# Nanobody design review: a DUF2251 domain protein

The target is a DUF2251 domain-containing protein from Bacillota.

Target sequence: MMTKNHESKKELNNFLIDAISPDERWLVIFEDDGETGYLYFCSYNSDNQKYKILDHLWIYNQIKPAIQECNFVNIVWSHDSTKVCLVVDGECWGILDIKIKRKLAAPRKENSIKTIERIKWDNGLTRSDGDELRTI

Starting nanobody, numbered sequentially: QVKLEESGGGLVQAGGSLRLSCAASGRTFSIFAMGWFRQTPGKERELVAAIRSNNGSTHYADSVKGRFTISRDNAKSTVYLQMNSLKPEDTAVYYCAAFVYFSDDDYWGPGTQVTVSS

Predicted starting complex, target first:
Amino acid sequence: MMTKNHESKKELNNFLIDAISPDERWLVIFEDDGETGYLYFCSYNSDNQKYKILDHLWIYNQIKPAIQECNFVNIVWSHDSTKVCLVVDGECWGILDIKIKRKLAAPRKENSIKTIERIKWDNGLTRSDGDELRTI
Amino acid sequence: QVKLEESGGGLVQAGGSLRLSCAASGRTFSIFAMGWFRQTPGKERELVAAIRSNNGSTHYADSVKGRFTISRDNAKSTVYLQMNSLKPEDTAVYYCAAFVYFSDDDYWGPGTQVTVSS
Repeated sequence: MMTKNHESKKELNNFLIDAISPDERWLVIFEDDGETGYLYFCSYNSDNQKYKILDHLWIYNQIKPAIQECNFVNIVWSHDSTKVCLVVDGECWGILDIKIKRKLAAPRKENSIKTIERIKWDNGLTRSDGDELRTI
Repeated sequence: QVKLEESGGGLVQAGGSLRLSCAASGRTFSIFAMGWFRQTPGKERELVAAIRSNNGSTHYADSVKGRFTISRDNAKSTVYLQMNSLKPEDTAVYYCAAFVYFSDDDYWGPGTQVTVSS
């Protein structure tokens, strides 16, 4: 999983962002490789900048408009480092809950994601809860 | 496919300051972090400071906290290490490193000598 085909060096289709958990134990990477969107969950060692992919969440295969055309794409961690969400234009598109080891991709079309109060984010997150998820 | 070029090393008296620069070129889009490592003869290379590409968050070795500052120029794929209050123990070859997404390979500069005289 660590290797990607780089033979097409001049193709500029990739979109990559990441976020380290507040406790610095975890790294999450969102990648759109020009077609497919993935959220990768990794262990992380800040002393040597190494990480190891432990799991992934498939978000989409092809989207329209392309991810580069979205206004805001960000990875948001809960303050206790137990939950992390991919937020795209104010909507949660994927959640990893480390405490209970669950992965969720949000249905985008039929589920509006409501504002999350901070206490819900810290204690039992549902998709896109809380003002902190939308400020990015 | 990332190339790193360091500059700014040299000889300085204890208590002095020095600024290292490292410019990255090539596939810089794929870099998630850059940093500085240092090595003295007979010892393993150790991390001095690192900075994240996406949000600029920083990490420092305990031995340099409060004295060294890592920073970056977002437009140029360049990182800097400001070294203040230098001590003879900081004498080492300093290497710039780049860490790329989805690769086991790290990219390293050729190294620049920093010598702190008493």

All structures and outcomes here are computed predictions, not laboratory measurements.

## Trial 1

Binder phenylalanines 29, 32 and 102 change to leucine, and phenylalanine 99 to tryptophan. Phe29 grazes target Asn14 and Leu16, Phe32 meets target Tyr51, and Phe99 target Gln49. Phe102, in CDR3, nestles among target Leu16, Ile29, Glu31, Tyr40 and Ile53.

The predicted effect is to reduce binding. No reliable pose emerges, so the contacts cannot identify the responsible edit.

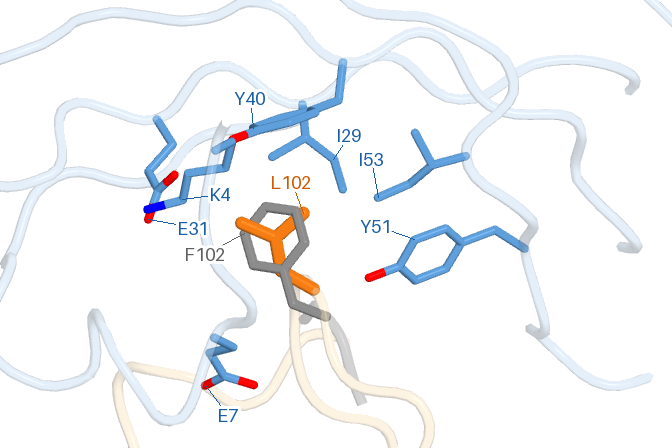
Phenylalanine 102 (gray) to leucine (orange), with target residues including Ile29, Tyr40 and Ile53 in blue. The close-ups each come from a single predicted structure, whose polar contacts are dashed; the text counts only contacts that most of the models share.

## Trial 2

The edit is arginine 52 to tyrosine, in CDR2. Arg52 forms a salt bridge with target Asp18 and rests against target Ile20.

This renders the binder far less potent in the prediction, with no dependable placement. Tyrosine cannot form the salt bridge, so the position probably needs arginine's charge or flexible reach.

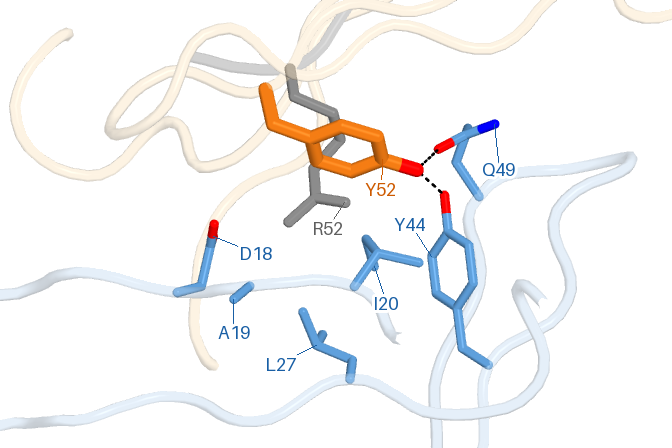
Arginine 52 to tyrosine, with target Asp18, Ile20 and Tyr44.

## Trial 3

The edits are phenylalanine 32 to asparagine, histidine 59 to leucine, aspartate 104 to serine and aspartate 106 to glycine. Phe32 touches target Tyr51, and His59 target Ser46. Asp106 pairs with target Lys50, which Asp104 only brushes.

The computed binding call is a large loss. The pose is uncertain, but removing both acids near target Lys50 plausibly contributes.

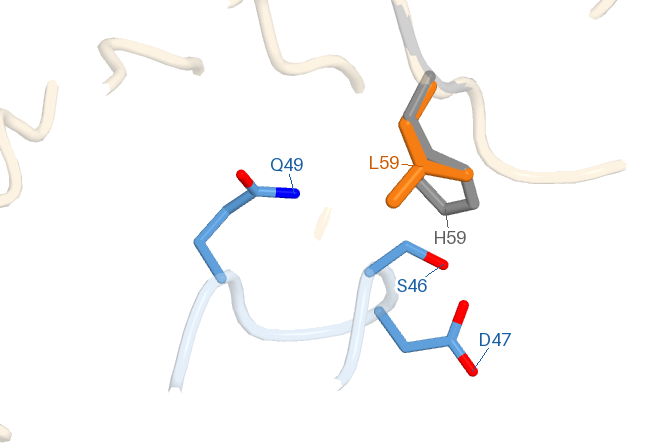
Histidine 59 to leucine, overlaid on the parent pose beside target Ser46, Asp47 and Gln49.

## Trial 4

This trial changes phenylalanine 32 to methionine, alanine 33 to serine, tyrosine 101 to phenylalanine and serine 103 to glutamine. Tyr101 lies against target Leu16 and Ile29 and hydrogen-bonds to target Asp18. Phe32 meets target Tyr51, Ala33 grazes target Gln49, and Ser103 has no consistent partner.

Relative to the parent sequence, predicted binding falls sharply. Without a credible pose, the cause stays open.

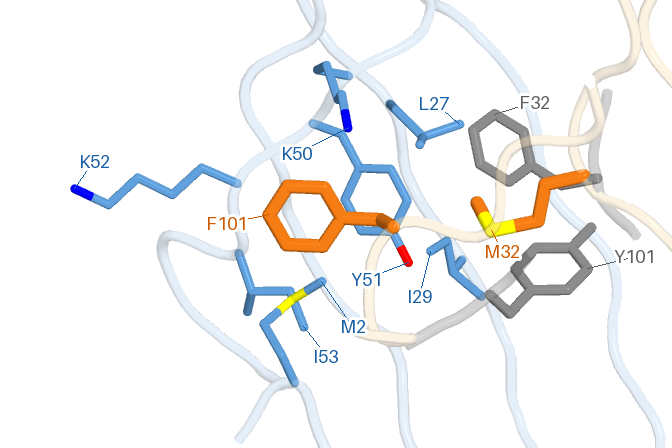
Tyrosine 101 to phenylalanine and phenylalanine 32 to methionine, overlaid on the parent pose near target Leu27, Ile29 and Tyr51.

## Trial 5

The edits are arginine 27 to tryptophan, phenylalanine 32 to isoleucine, tyrosine 101 to threonine and phenylalanine 102 to leucine. Arg27 makes no lasting contact, while the aromatics cover the target's Leu16, Ile29 and Tyr51 patch.

Together they leave the binder far weaker in the model, with no settled pose. Shrinking all these rings at once may remove too much packing.

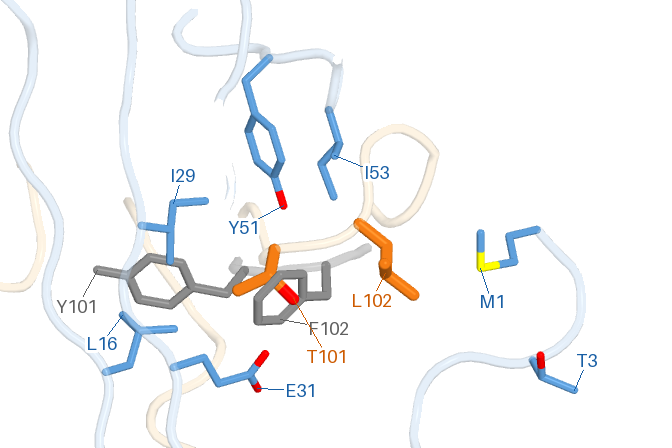
Phenylalanine 102 to leucine and tyrosine 101 to threonine, with target Leu16, Ile29 and Tyr51.

## Trial 6

This trial changes arginine 27 to lysine, phenylalanine 29 to tyrosine, asparagine 54 to serine and tyrosine 101 to threonine. Arg27 lacks a steady partner, Phe29 skims target Asn14 and Leu16, Asn54 touches target Ile17, and Tyr101 contacts target Leu16, Asp18 and Ile29.

The predicted call is a gain, and this becomes the parent sequence. Ser54 hydrogen-bonds to the backbone of target Asp18, Tyr29 leans on target Leu16, Thr101 retains target Ile29, and Lys27 stays free. Binder Arg52 trades target Asp18 for a salt bridge with Glu24 and a hydrogen bond to Tyr44. These polar contacts may explain the gain, though no edit is isolated.

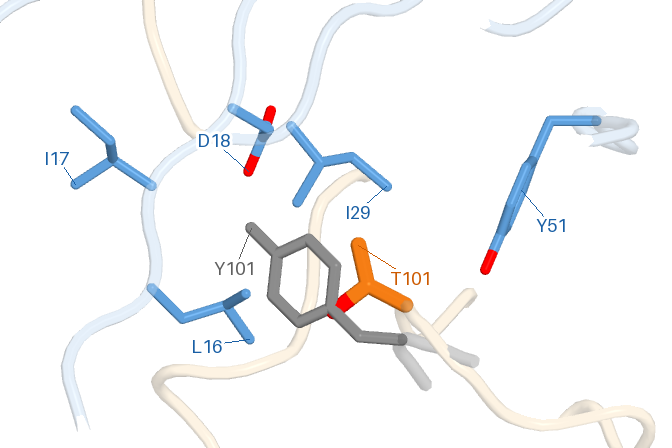
Tyrosine 101 to threonine, with target Leu16, Asp18 and Ile29.

## Trial 7

The edit is asparagine 55 to aspartate, at a CDR2 position that only grazes target Ile20.

Its modelled effect is to reduce binding greatly, leaving no trustworthy pose. Shape hardly changes, so the likely problem is a negative charge near target Asp18 and Glu24.

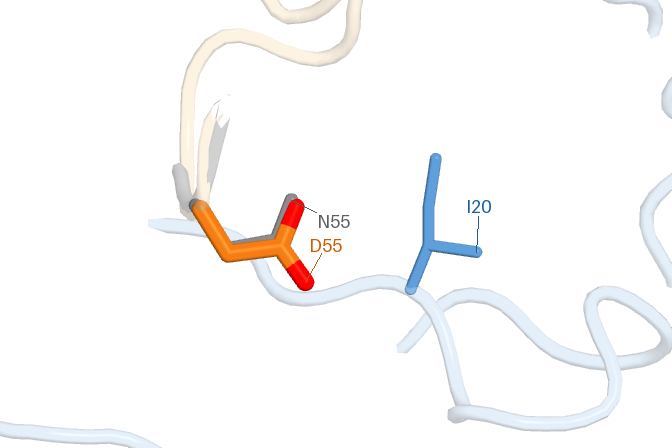
Asparagine 55 to aspartate, overlaid on the parent pose beside target Ile20.

## Trial 8

The edits are tyrosine 29 to aspartate, serine 54 to aspartate, phenylalanine 99 to arginine and aspartate 106 to glutamate. The old residues engage target Leu16, Asp18, Gln49 and Lys50, respectively.

They render the binder much less potent, as computed, and its placement is unresolved. Repulsion between binder Asp54 and target Asp18 is one possible cause.

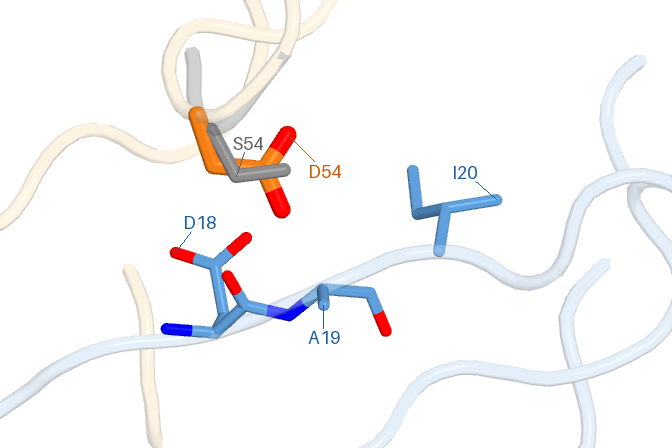
Serine 54 to aspartate, overlaid on the parent pose near target Asp18, Ala19 and Ile20.

## Trial 9

This trial changes tyrosine 29 to isoleucine, serine 30 to asparagine, arginine 52 to alanine and phenylalanine 99 to leucine. Tyr29 and, faintly, Ser30 touch target Leu16. Arg52 engages target Ile20, Glu24 and Tyr44, and Phe99 meets target Gln49.

The modelled call is a large loss, without a convincing pose. Truncating Arg52 is a likely contributor, given trial 2.

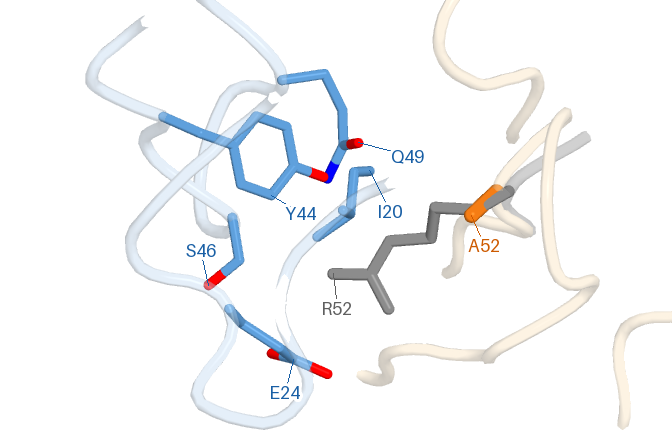
Arginine 52 to alanine, overlaid on the parent pose near target Ile20, Glu24 and Tyr44.

## Trial 10

The edit is arginine 52 to asparagine. Arg52 pairs with target Glu24, hydrogen-bonds to target Tyr44 and lies along target Ile20.

Against the parent sequence, expected binding drops steeply, and no clear pose remains. A short polar residue fares poorly, as the aromatic did, suggesting a need for length with positive charge.

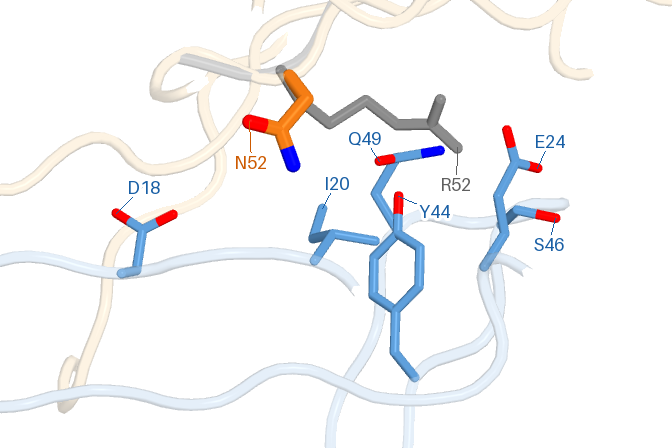
Arginine 52 to asparagine, overlaid on the parent pose near target Asp18, Glu24 and Tyr44.

## Trial 11

The edits are isoleucine 31 to leucine, alanine 33 to proline, phenylalanine 99 to tyrosine and phenylalanine 102 to leucine. Ile31 brushes target Asp18, while Phe99 and, lightly, Ala33 touch target Gln49. Phe102 sits among target Ile29, Tyr40, Ile53 and their neighbours.

The variant is predicted to be far less potent and cannot be placed reliably. Every Leu102 variant has lost ground, which suggests the ring matters, although other edits always accompany it.

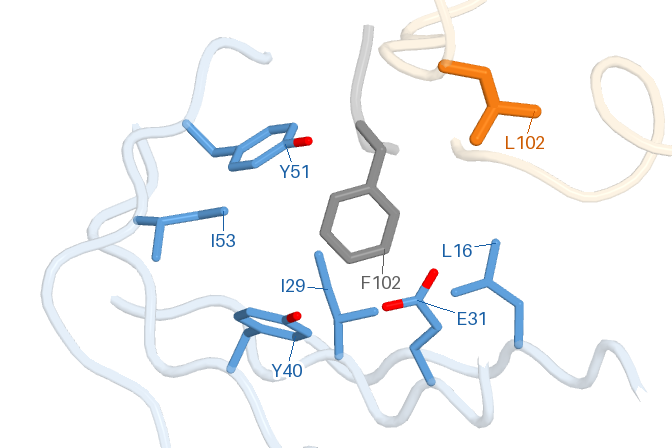
Phenylalanine 102 to leucine, overlaid on the parent pose near target Ile29, Tyr40 and Ile53.

## Trial 12

The edit is threonine 101 to leucine, in CDR3. Thr101 rests on target Ile29.

The computed call is a gain, making this the parent sequence. Leu101 reaches target Leu16, Asp18, Ile29 and Tyr51, although binder Phe32 loses a contact with target Leu27. The larger nonpolar side chain probably covers these mostly hydrophobic strands better than threonine does.

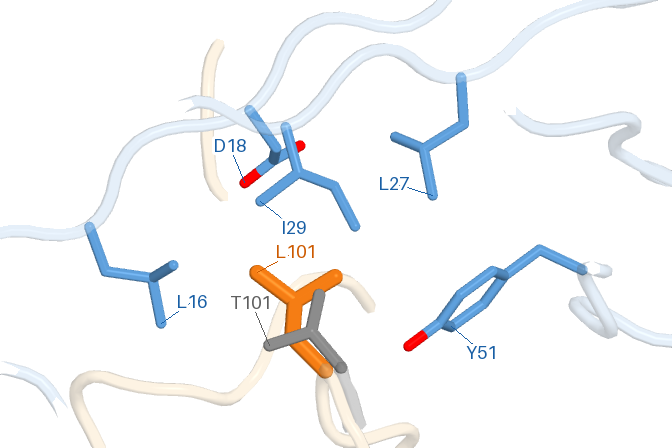
Threonine 101 to leucine, with target Leu16, Asp18, Ile29 and Tyr51.

## Trial 13

This trial changes tyrosine 29 to glycine, serine 30 to arginine, phenylalanine 32 to leucine and serine 103 to threonine. Tyr29 now has no steady contact, and Ser30 grazes target Leu16. Phe32 presses on target Tyr51, which Ser103 only skims.

The predicted effect is to improve binding, and the edits carry forward. The pose shifts: Arg30 forms a salt bridge with target Glu31, and Leu32 contacts target Leu16, Ile29 and Tyr51. Gly29 and Thr103 touch only lightly. Binder Arg52 leaves target Glu24 and Tyr44 for Asp18, against which binder Ser54 no longer packs. Framework Phe37 and Leu47 gain target Asn48 and Gln49, respectively. The new charge pair and repacking may both help, but neither is tested alone.

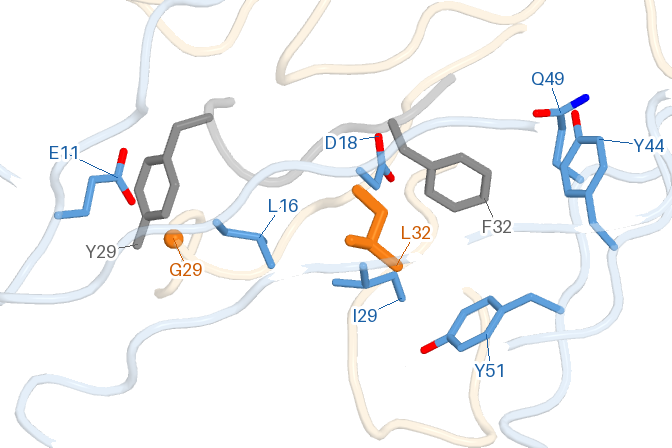
Phenylalanine 32 to leucine and tyrosine 29 to glycine, with target Glu11, Leu16, Ile29 and Tyr51.

## Trial 14

The edits are leucine 32 to methionine, alanine 33 to tyrosine, alanine 50 to valine and histidine 59 to asparagine. Leu32 covers the target's hydrophobic patch, Ala33 has no stable partner, Ala50 abuts target Gln49, and His59 hydrogen-bonds to the backbone of target Ser46.

These render the binder far less potent in the model, with no definite pose. Added bulk at binder positions 33 and 50 may crowd the interface.

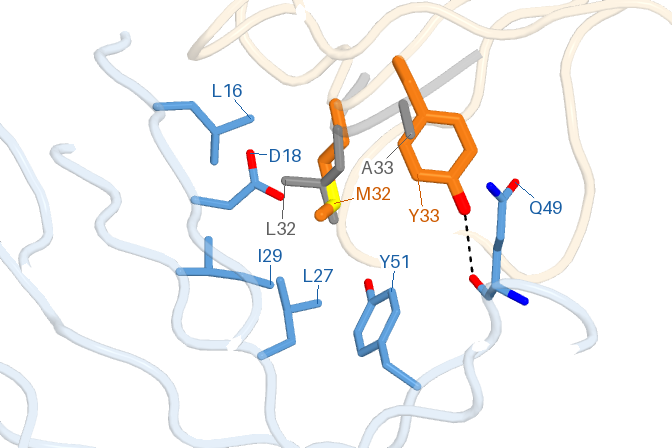
Leucine 32 to methionine and alanine 33 to tyrosine, with target Leu16, Ile29, Gln49 and Tyr51.

## Trial 15

This trial changes arginine 30 to proline, isoleucine 31 to proline, asparagine 55 to tyrosine and aspartate 106 to glutamate. Arg30 and Asp106 pair with target Glu31 and Lys50, respectively. Ile31 brushes target Leu16, and Asn55 hydrogen-bonds to the backbone of target Asp18.

The predicted call is a large loss, and the pose is undetermined. Adjacent prolines remove Arg30's salt bridge and may distort CDR1, though the other edits could also contribute.

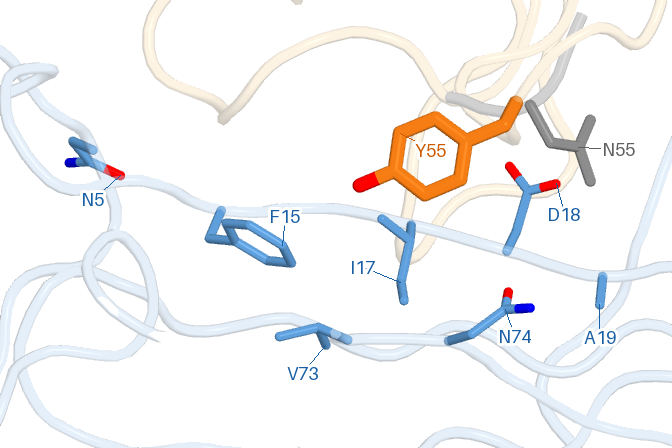
Asparagine 55 to tyrosine, with target Ile17, Asp18 and Ala19.

## The resulting design

The best design comes from trial 13 and accumulates the edits of trials 6, 12 and 13. Its interface is confidently modelled, and its predicted binding is far better than the starting nanobody's.

Final sequence: QVKLEESGGGLVQAGGSLRLSCAASGKTGRILAMGWFRQTPGKERELVAAIRSSNGSTHYADSVKGRFTISRDNAKSTVYLQMNSLKPEDTAVYYCAAFVLFTDDDYWGPGTQVTVSS

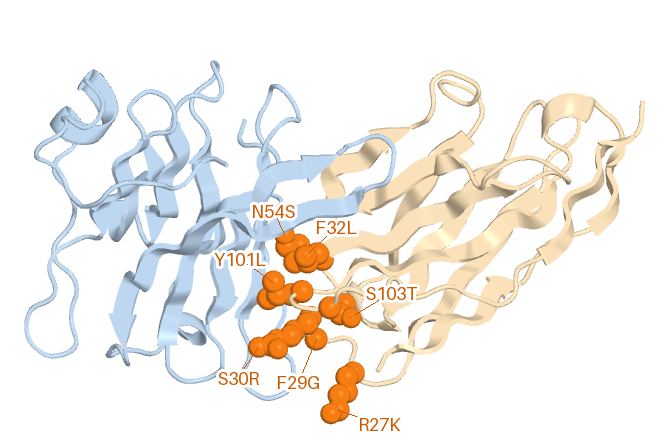
The final complex, with the target pale blue, the binder pale orange and side chains that differ from the start as orange spheres.

## What this target wants

The predictions favor nonpolar cover over target Leu16, Ile29 and Tyr51, supplied by binder Leu32 and Leu101, with binder Phe102 against target Tyr40 and Ile53. Only leucine's advantage over threonine at 101 is isolated. The backbones of binder Val100 and Phe102 also hydrogen-bond to target Tyr51.

Around that patch, they favor complementary charges: binder Arg52 with target Asp18, Arg30 with target Glu31, and Asp106 with target Lys50. Arg52 has the firmest support. Neutral, polar Ser54, Asn55 and His59 on the binder engage the target's backbone, while binder Phe37, Leu47, Ala50 and Phe99 pack along target Asp47 to Gln49.

The predictions argue against replacing binder Arg52 or putting an acid at 55. Less certainly, because the edits come in groups, they also disfavor an acid at 54, leucine at 102, prolines in CDR1, and substitutions at Phe99 or Asp106.